Client: The target is the ribosomal processing cysteine protease Prp from Syntrophomonadaceae: MIRVVICYEGEYITGFMVKGHAGYADPGYDIYCAGISAITQTALLGLLKHLKTKPDYSISKGDLKVKLPRHLDGEDLNKAQIILSTMEAGISSLEEAYKDYVRLEIRRC

The starting minibinder is: GGGSLSEESEEDIRIRNALLERAVNFDASDASEEEREEFKRFIEENREAVEAALDAFRDNGFPVIARFAREIVDRVLR

Structure prediction before any mutation:
Amino acid sequence: MIRVVICYEGEYITGFMVKGHAGYADPGYDIYCAGISAITQTALLGLLKHLKTKPDYSISKGDLKVKLPRHLDGEDLNKAQIILSTMEAGISSLEEAYKDYVRLEIRRC
Amino acid sequence: GGGSLSEESEEDIRIRNALLERAVNFDASDASEEEREEFKRFIEENREAVEAALDAFRDNGFPVIARFAREIVDRVLR
């Protein structure tokens, strides 16, 4: 099972975490695993490319954690919300398609 | 700030973050010759740390990041 946690403060997404990616017994076997990886890693690359103030992130074996800076200007905040809400929509779709394998949690952080 | 991998030194983390930031901002159609040469010098001056970072992304289960960064590095060095 892959768990994705999306952090909110009020109406804004402020970060996300992916856990359980490295626990797979059969690489290249599950479409949901590849989908979550592509969506979340692309979101991180998008944030790094487009924000003037870069997010904090940490990567360990199969786990990804991304946190937006506390003080983004309006332009960066807007770009981050577009990228992250698009990521959320994709993950939500995969959760619906693969309920036993993908769990999306919305959390106040 | 940037991200960190387990068992990396502060300098290795700095190089990895700098590598990824340079890679996401490199556009062959938009980069000047000076920008390309600067990135090439960065890679060559930090060859071992750059290769270790690319291997770490791949080995820790981040194939999208690993393939993206590797492709850009290869294009810069060509």
């Amino acid at each position: 099972m892959i768990r994705v946690v999306i952090c909110y403060e009020g109406e804004y997404i402020t970060g996300f975490m992916v856990k359980g990616h490295a626990g797979y017994a059969d690489p290249g076997y599950d479409i949901y695993c590849a989908g979550i990886s592509a969506i979340t890693q692309t979101a991180l690359l998008g944030l790094l490319k487009h924000l003037k103030t870069k997010p904090d992130y940490s990567i360990s074996k199969g786990d990804l954690k991304v946190k937006l800076p506390r003080h983004l200007d309006g332009e960066d905040l807007n770009k981050a919300q577009i990228i992250l809400s698009t990521m959320e929509a994709g993950i939500s779709s995969l959760e619906e398609a693969y309920k036993d394998y993908v769990r999306l949690e919305i959390r106040r952080c | 700030g940037g991200g960190s991998l387990s068992e990396e030194s502060e300098e290795d983390i700095r190089i990895r973050n700098a590598l990824l930031e340079r890679a996401v901002n490199f556009d062959a159609s938009d980069a000047s010759e000076e920008e390309r040469e600067e990135f090439k010098r960065f890679i060559e001056e930090n060859r071992e740390a750059v290769e270790a970072a690319l291997d770490a992304f791949r080995d820790n289960g981040f194939p999208v990041i690993a393939r993206f960064a590797r492709e850009i590095v290869d294009r810069v060095l060509r």

All structures and changes in binding here come from prediction, not measurement. What does the first step, R16Q in the binder's helix 2, do?

Consultant: It is predicted to be neutral. R16 only grazes target Y57, so there may be little to lose, although the variant cannot be placed reliably on the target. The starting design remains the baseline, the best design so far.

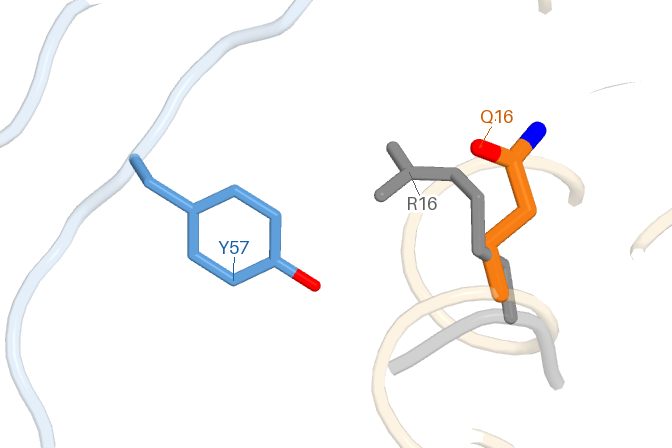
R16Q near target Y57, with the variant laid onto the earlier pose, the old side chain gray, the new one orange and target residues blue. Here and below, any dashes link polar atoms that lie close in one sampled model; the description keeps to bonds found in a majority of the models.

Client: What about N25G/I65Q, in helices 2 and 4?

Consultant: Predicted affinity falls, so the pair is dropped. N25 only brushes target K49, whereas I65 rests against target Q41 and L45 and makes a backbone hydrogen bond to Q41. Polar glutamine may suit that leucine poorly, and glycine may loosen helix 2, but there is no reliable pose to check either idea.

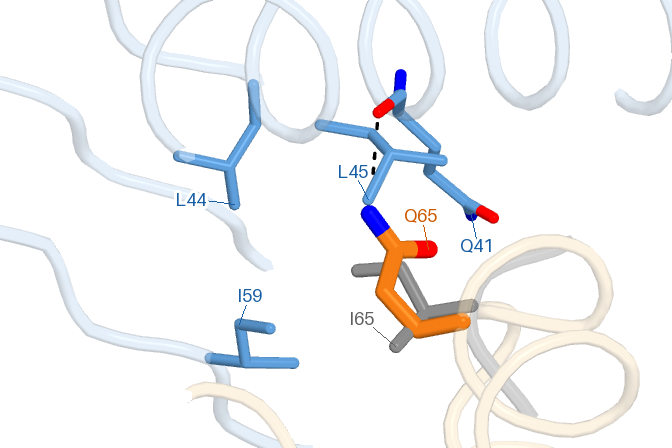
I65Q with target Q41, L44, L45 and I59.

Client: And D27S, in helix 2?

Consultant: The calculation favors it, and it joins the baseline. Neither aspartate nor serine holds a contact with the target. Elsewhere, the hydrogen bond to target Y57 passes from binder N17 to binder E21, so any effect appears indirect.

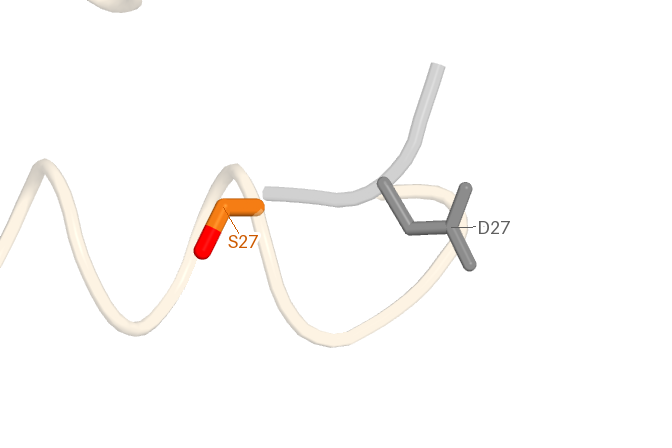
D27S, with no target residue close enough to draw.

Client: How does V24A/F62Y fare, in helix 2 and the loop before helix 4?

Consultant: Predicted affinity rises sharply, and both mutations are kept. The smaller A24 retains target L48 but lets go of K49. Y62 still lies against target Q41, I59 and L64, and now hydrogen-bonds to the backbone of target S60 and D63, while binder N60 loses its contacts with target K61 and G62. Tyrosine plausibly adds polar anchoring without giving up ring packing, though this step alone cannot divide the credit.

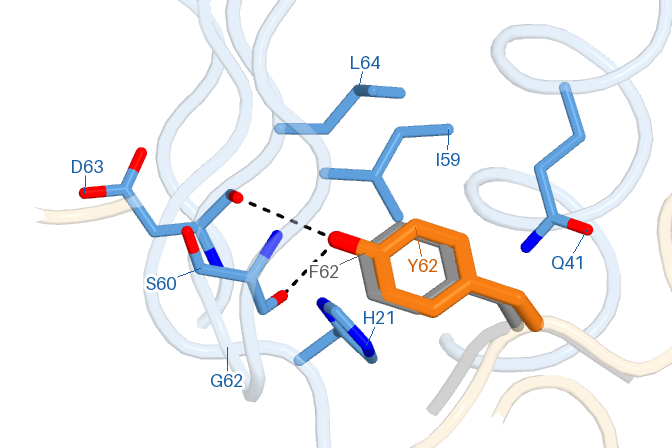
F62Y among target H21, Q41, I59, S60, G62, D63 and L64.

Client: What happens with L5F/P63G, in helices 1 and 4?

Consultant: The pair is predicted to be beneficial and is carried forward. L5 touches target I59 and S60, and the larger F5 reaches target K61 as well. Binder position 63 only skims the target as either proline or glycine. The ring's broader coverage could explain the gain, but so could a more flexible backbone beside binder Y62.

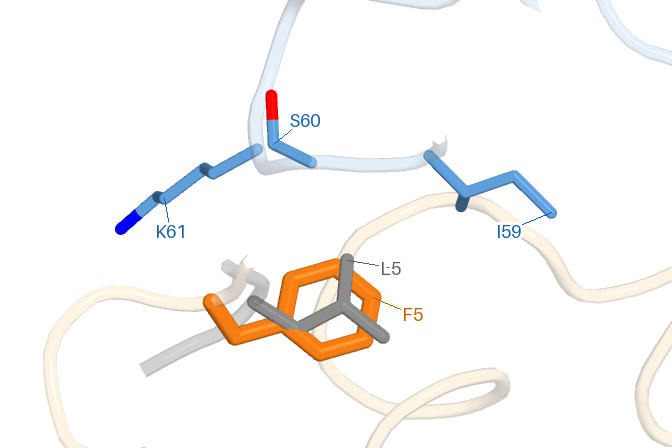
L5F with target I59, S60 and K61.

Client: What about G3I/R16F, in helices 1 and 2?

Consultant: It is strongly disfavored by the calculation, and the baseline stands. By now R16 hydrogen-bonds to the backbone of target I59, which a phenylalanine side chain cannot do. F16 hardly reaches that residue, and I3 adds only a glancing touch on target G23. Binder F5 also loses target I59, and binder E21 loses target Y57. Either mutation could cause this wider disturbance.

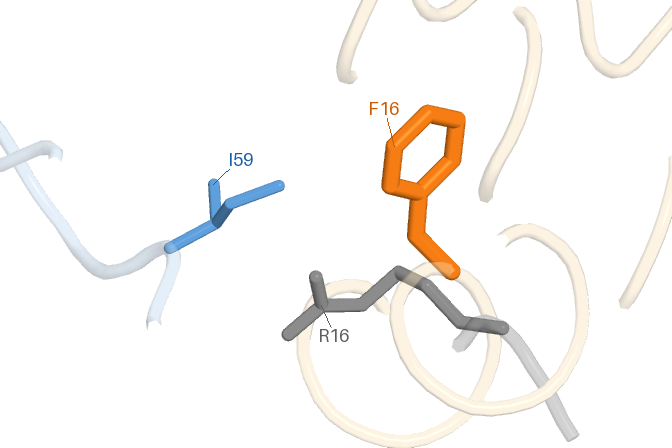
R16F beside target I59.

Client: And S4I/F5Y, both in helix 1?

Consultant: Predicted affinity is about unchanged, so neither is adopted. Y5 gives up the contacts F5 makes with target I59, S60 and K61. However, I4 settles against target I59, where S4 has no lasting contact, and binder G3 gains a backbone hydrogen bond with target K61. The gains may offset the loss.

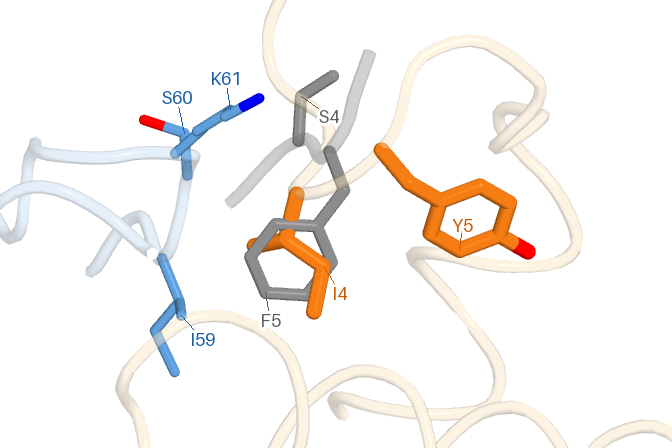
S4I/F5Y with target I59, S60 and K61.

Client: What does N17E/Y62F do, in helix 2 and the loop?

Consultant: Predicted affinity decreases, and the baseline is retained. N17 sits against target Y57, which E17 scarcely meets. F62 keeps much of the ring packing but lacks the hydrogen bonds to the backbone of target S60 and D63. Binder N60 regains target K61 and G62, while binder R16 and F57 lose target I59. With both positions giving something up, neither can take the blame alone.

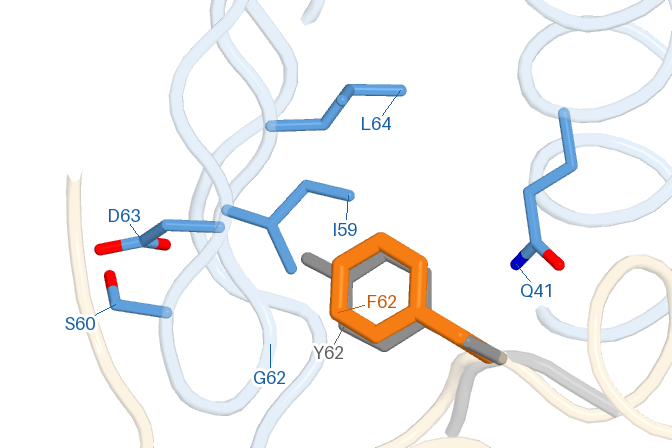
Y62F with target Q41, I59, S60, G62, D63 and L64.

Client: How about F5H/E21R, in helices 1 and 2?

Consultant: This step is predicted to be strongly deleterious and is discarded. The more polar H5 holds none of F5's contacts. E21 lies against target K54 and Y57 and hydrogen-bonds to the tyrosine, whereas R21 only brushes that patch. A positive side chain probably suits the neighborhood of a lysine less well, though the loss in helix 1 may matter too.

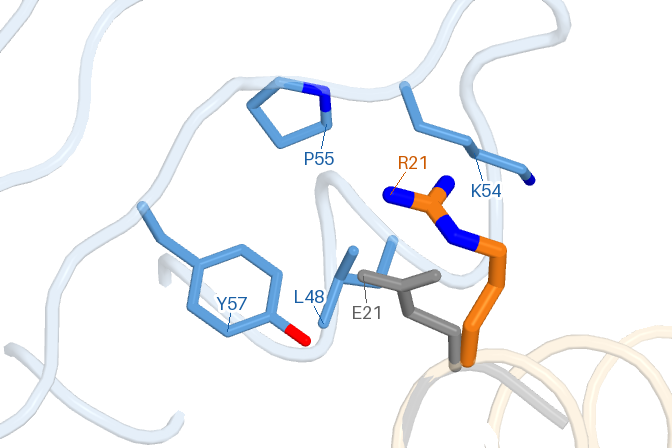
E21R near target L48, K54, P55 and Y57.

Client: And F5S by itself?

Consultant: Predicted affinity falls, so F5 stays. The short, polar serine has no stable contact where phenylalanine covers target I59, S60 and K61. As a lone mutation, it supports the idea that a large nonpolar side chain is useful at this end of helix 1.

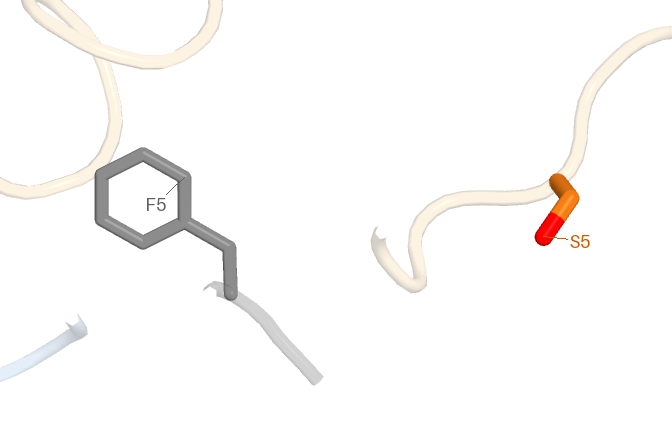
F5S, with the old binder laid onto the new pose and no target residue close enough to draw.

Client: What does the loop mutation Y62F do alone?

Consultant: It is disfavored by the calculation, and Y62 is kept. The ring still meets target Q41, I59 and L64, but removing the hydroxyl removes the hydrogen bonds to the backbone of target S60 and D63. Binder R16 also loses its bond to target I59, and new contacts from binder G2, G3 and N60 apparently do not compensate. This isolates the hydroxyl and suggests that it contributes to the gain from V24A/F62Y.

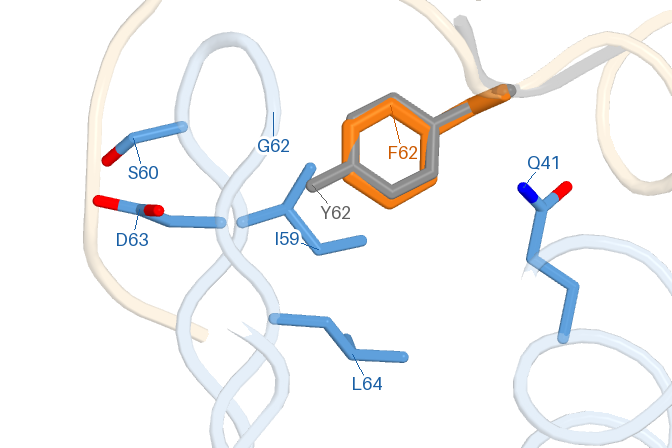
Y62F amid target Q41, I59, S60, G62, D63 and L64.

Client: What about N17K/L20W, both in helix 2?

Consultant: Predicted affinity falls steeply, leaving the baseline as it is. K17 loses N17's contact with target Y57. W20 keeps leucine's contacts with target L48 and Y57, and adds target I59 and a hydrogen bond to Y57. Yet binder R16 and E21 lose their hydrogen bonds, and E21 leaves target K54. The bulky tryptophan may gain contacts at its neighbors' expense, or the new lysine may be the problem.

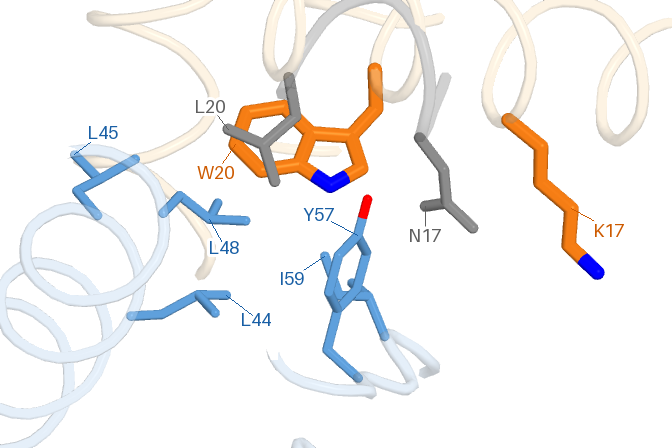
N17K/L20W with target L44, L45, L48, Y57 and I59.

Client: And I72N, in helix 4?

Consultant: Predicted affinity increases, and N72 enters the baseline. Neither residue holds a contact with the target. Binder Y62 gains a hydrogen bond to target H21, but the contacts offer no direct explanation for the result.

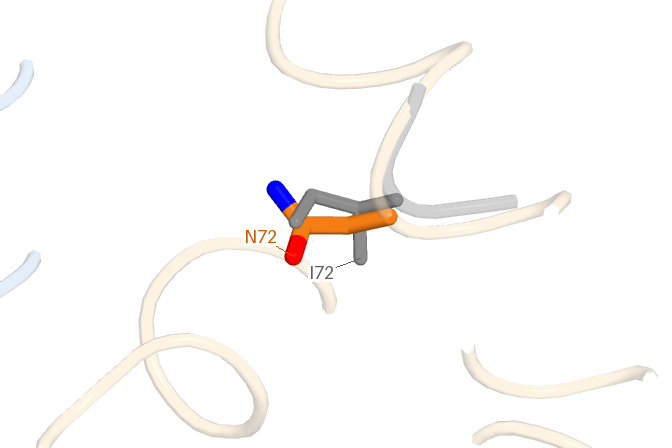
I72N, with no target residue within drawing range.

Client: How does F68E fare, in the same helix?

Consultant: The calculation strongly disfavors it, so F68 remains. Both side chains lie against target L45, but glutamate puts a charge where an aromatic ring covers a hydrophobic residue. The likely cost is shielding that charge from water while losing nonpolar surface.

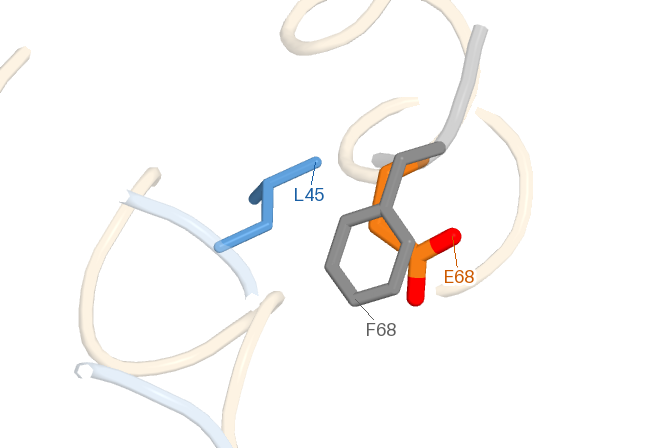
F68E beside target L45.

Client: What about Y62H/G63I, where the loop meets helix 4?

Consultant: It is predicted to be highly deleterious and is set aside. H62 keeps target I59 and the bond to the backbone of target S60, but loses target H21, Q41, D63 and L64. I63, like glycine, only grazes target Q41, and binder I65 comes off target L45. Histidine may be too small to fill the tyrosine's site, and the branched isoleucine may also strain the turn.

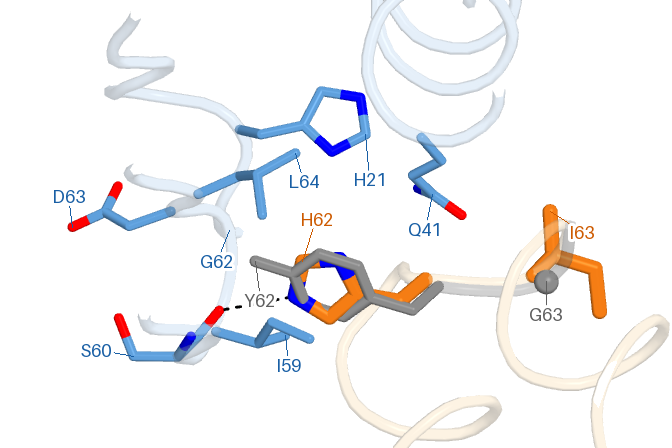
Y62H/G63I with target H21, Q41, I59, S60, G62, D63 and L64.

Client: And S4D, in helix 1?

Consultant: It is predicted to be neutral and is not kept. Neither serine nor aspartate engages the target steadily. The hydrogen bond from binder Y62 to target H21 disappears, which suggests that this bond counts for little.

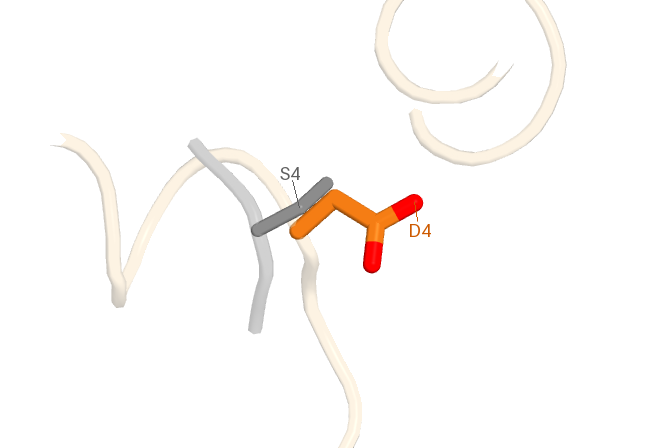
S4D, with no target residue near enough to show.

Client: What does S6D/L54I do, in helices 1 and 3?

Consultant: Predicted affinity holds about level, and the baseline is unchanged. D6 forms a salt bridge with target K61 where serine has no stable contact, and binder position 54 stays off the interface. Binder Y62 loses its bond to target H21 and its contact with target L64. The bridge may be offset by those losses, or be worth little in competition with water.

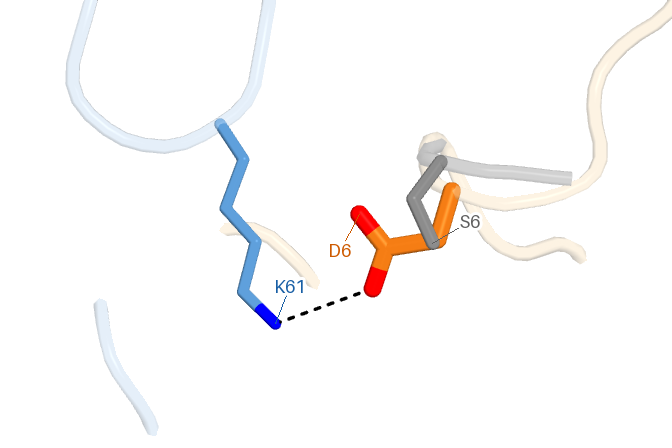
S6D beside target K61.

Client: How about E38D, in helix 3?

Consultant: The calculation is indifferent to it, so E38 stays. Shortening the side chain preserves the charge at a position with no lasting target contact. Again, binder Y62 loses its bond to target H21 at no evident cost.

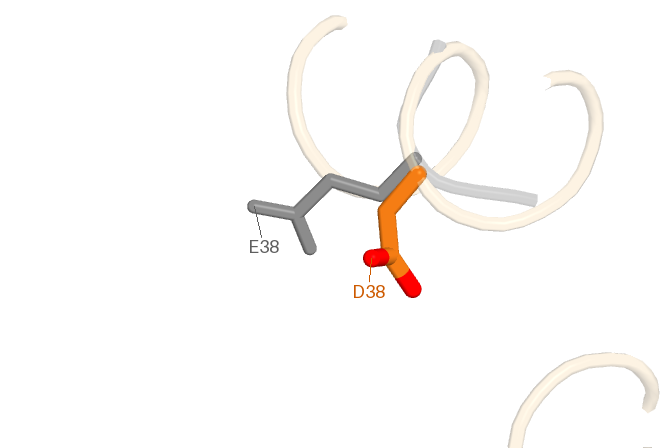
E38D, with no target residue close enough to appear.

Client: And E21A/I65Q, in helices 2 and 4?

Consultant: Predicted affinity decreases greatly, and the pair is rejected. The variant has no trustworthy pose, so its contacts are unknown. Alanine cannot make E21's side-chain hydrogen bond to target Y57, and glutamine replaces the hydrophobic I65 next to target L45. Both steps containing I65Q are disfavored, but neither tests it alone.

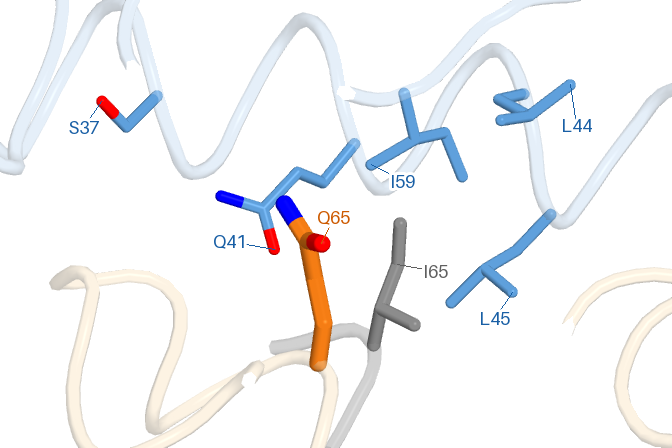
I65Q with target S37, Q41, L44, L45 and I59, with the variant laid onto the earlier pose.

Client: Which design comes out best overall?

Consultant: The baseline carrying L5F/V24A/D27S/F62Y/P63G/I72N. Its predicted affinity is far above that of the start, and its interface is modelled with confidence. Its sequence is: GGGSFSEESEEDIRIRNALLERAANFSASDASEEEREEFKRFIEENREAVEAALDAFRDNGYGVIARFARENVDRVLR

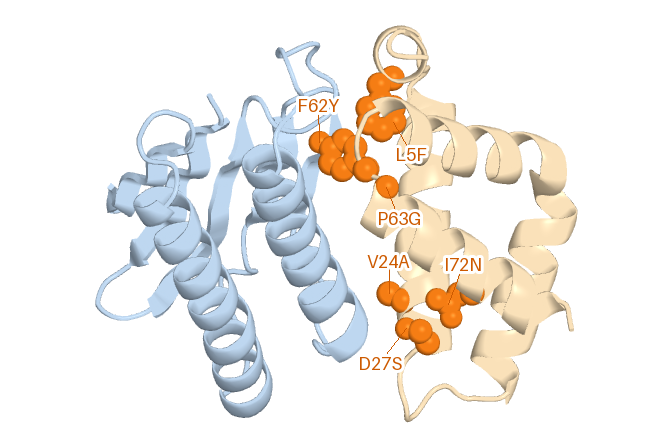
The whole final complex, with the target pale blue, the binder pale orange and the side chains that differ from the start as orange spheres.

Client: What does this target want from a binder?

Consultant: The predictions favor tyrosine at binder position 62, with its ring against target Q41, I59 and L64 and its hydroxyl available to the backbone of target S60 and D63. They also favor large nonpolar side chains at position 5, over target I59, S60 and K61, and at position 68, over target L45. Single mutations support all three.

With less certainty, since the evidence comes from pairs, they favor a hydrophobic I65 beside target Q41 and L45, a moderately sized L20 and small A24 on target L48, polar N17 and acidic E21 around target Y57, and R16 bonding to the backbone of target I59. S27 and N72 are favored too, without steady contacts of their own.

The predictions argue against an acid at binder position 68, serine at 5 and removing the hydroxyl at 62, and more tentatively against glutamine at 65 or added bulk and positive charge along helix 2. An extra contact does not ensure higher predicted affinity, especially when existing ones are lost with it.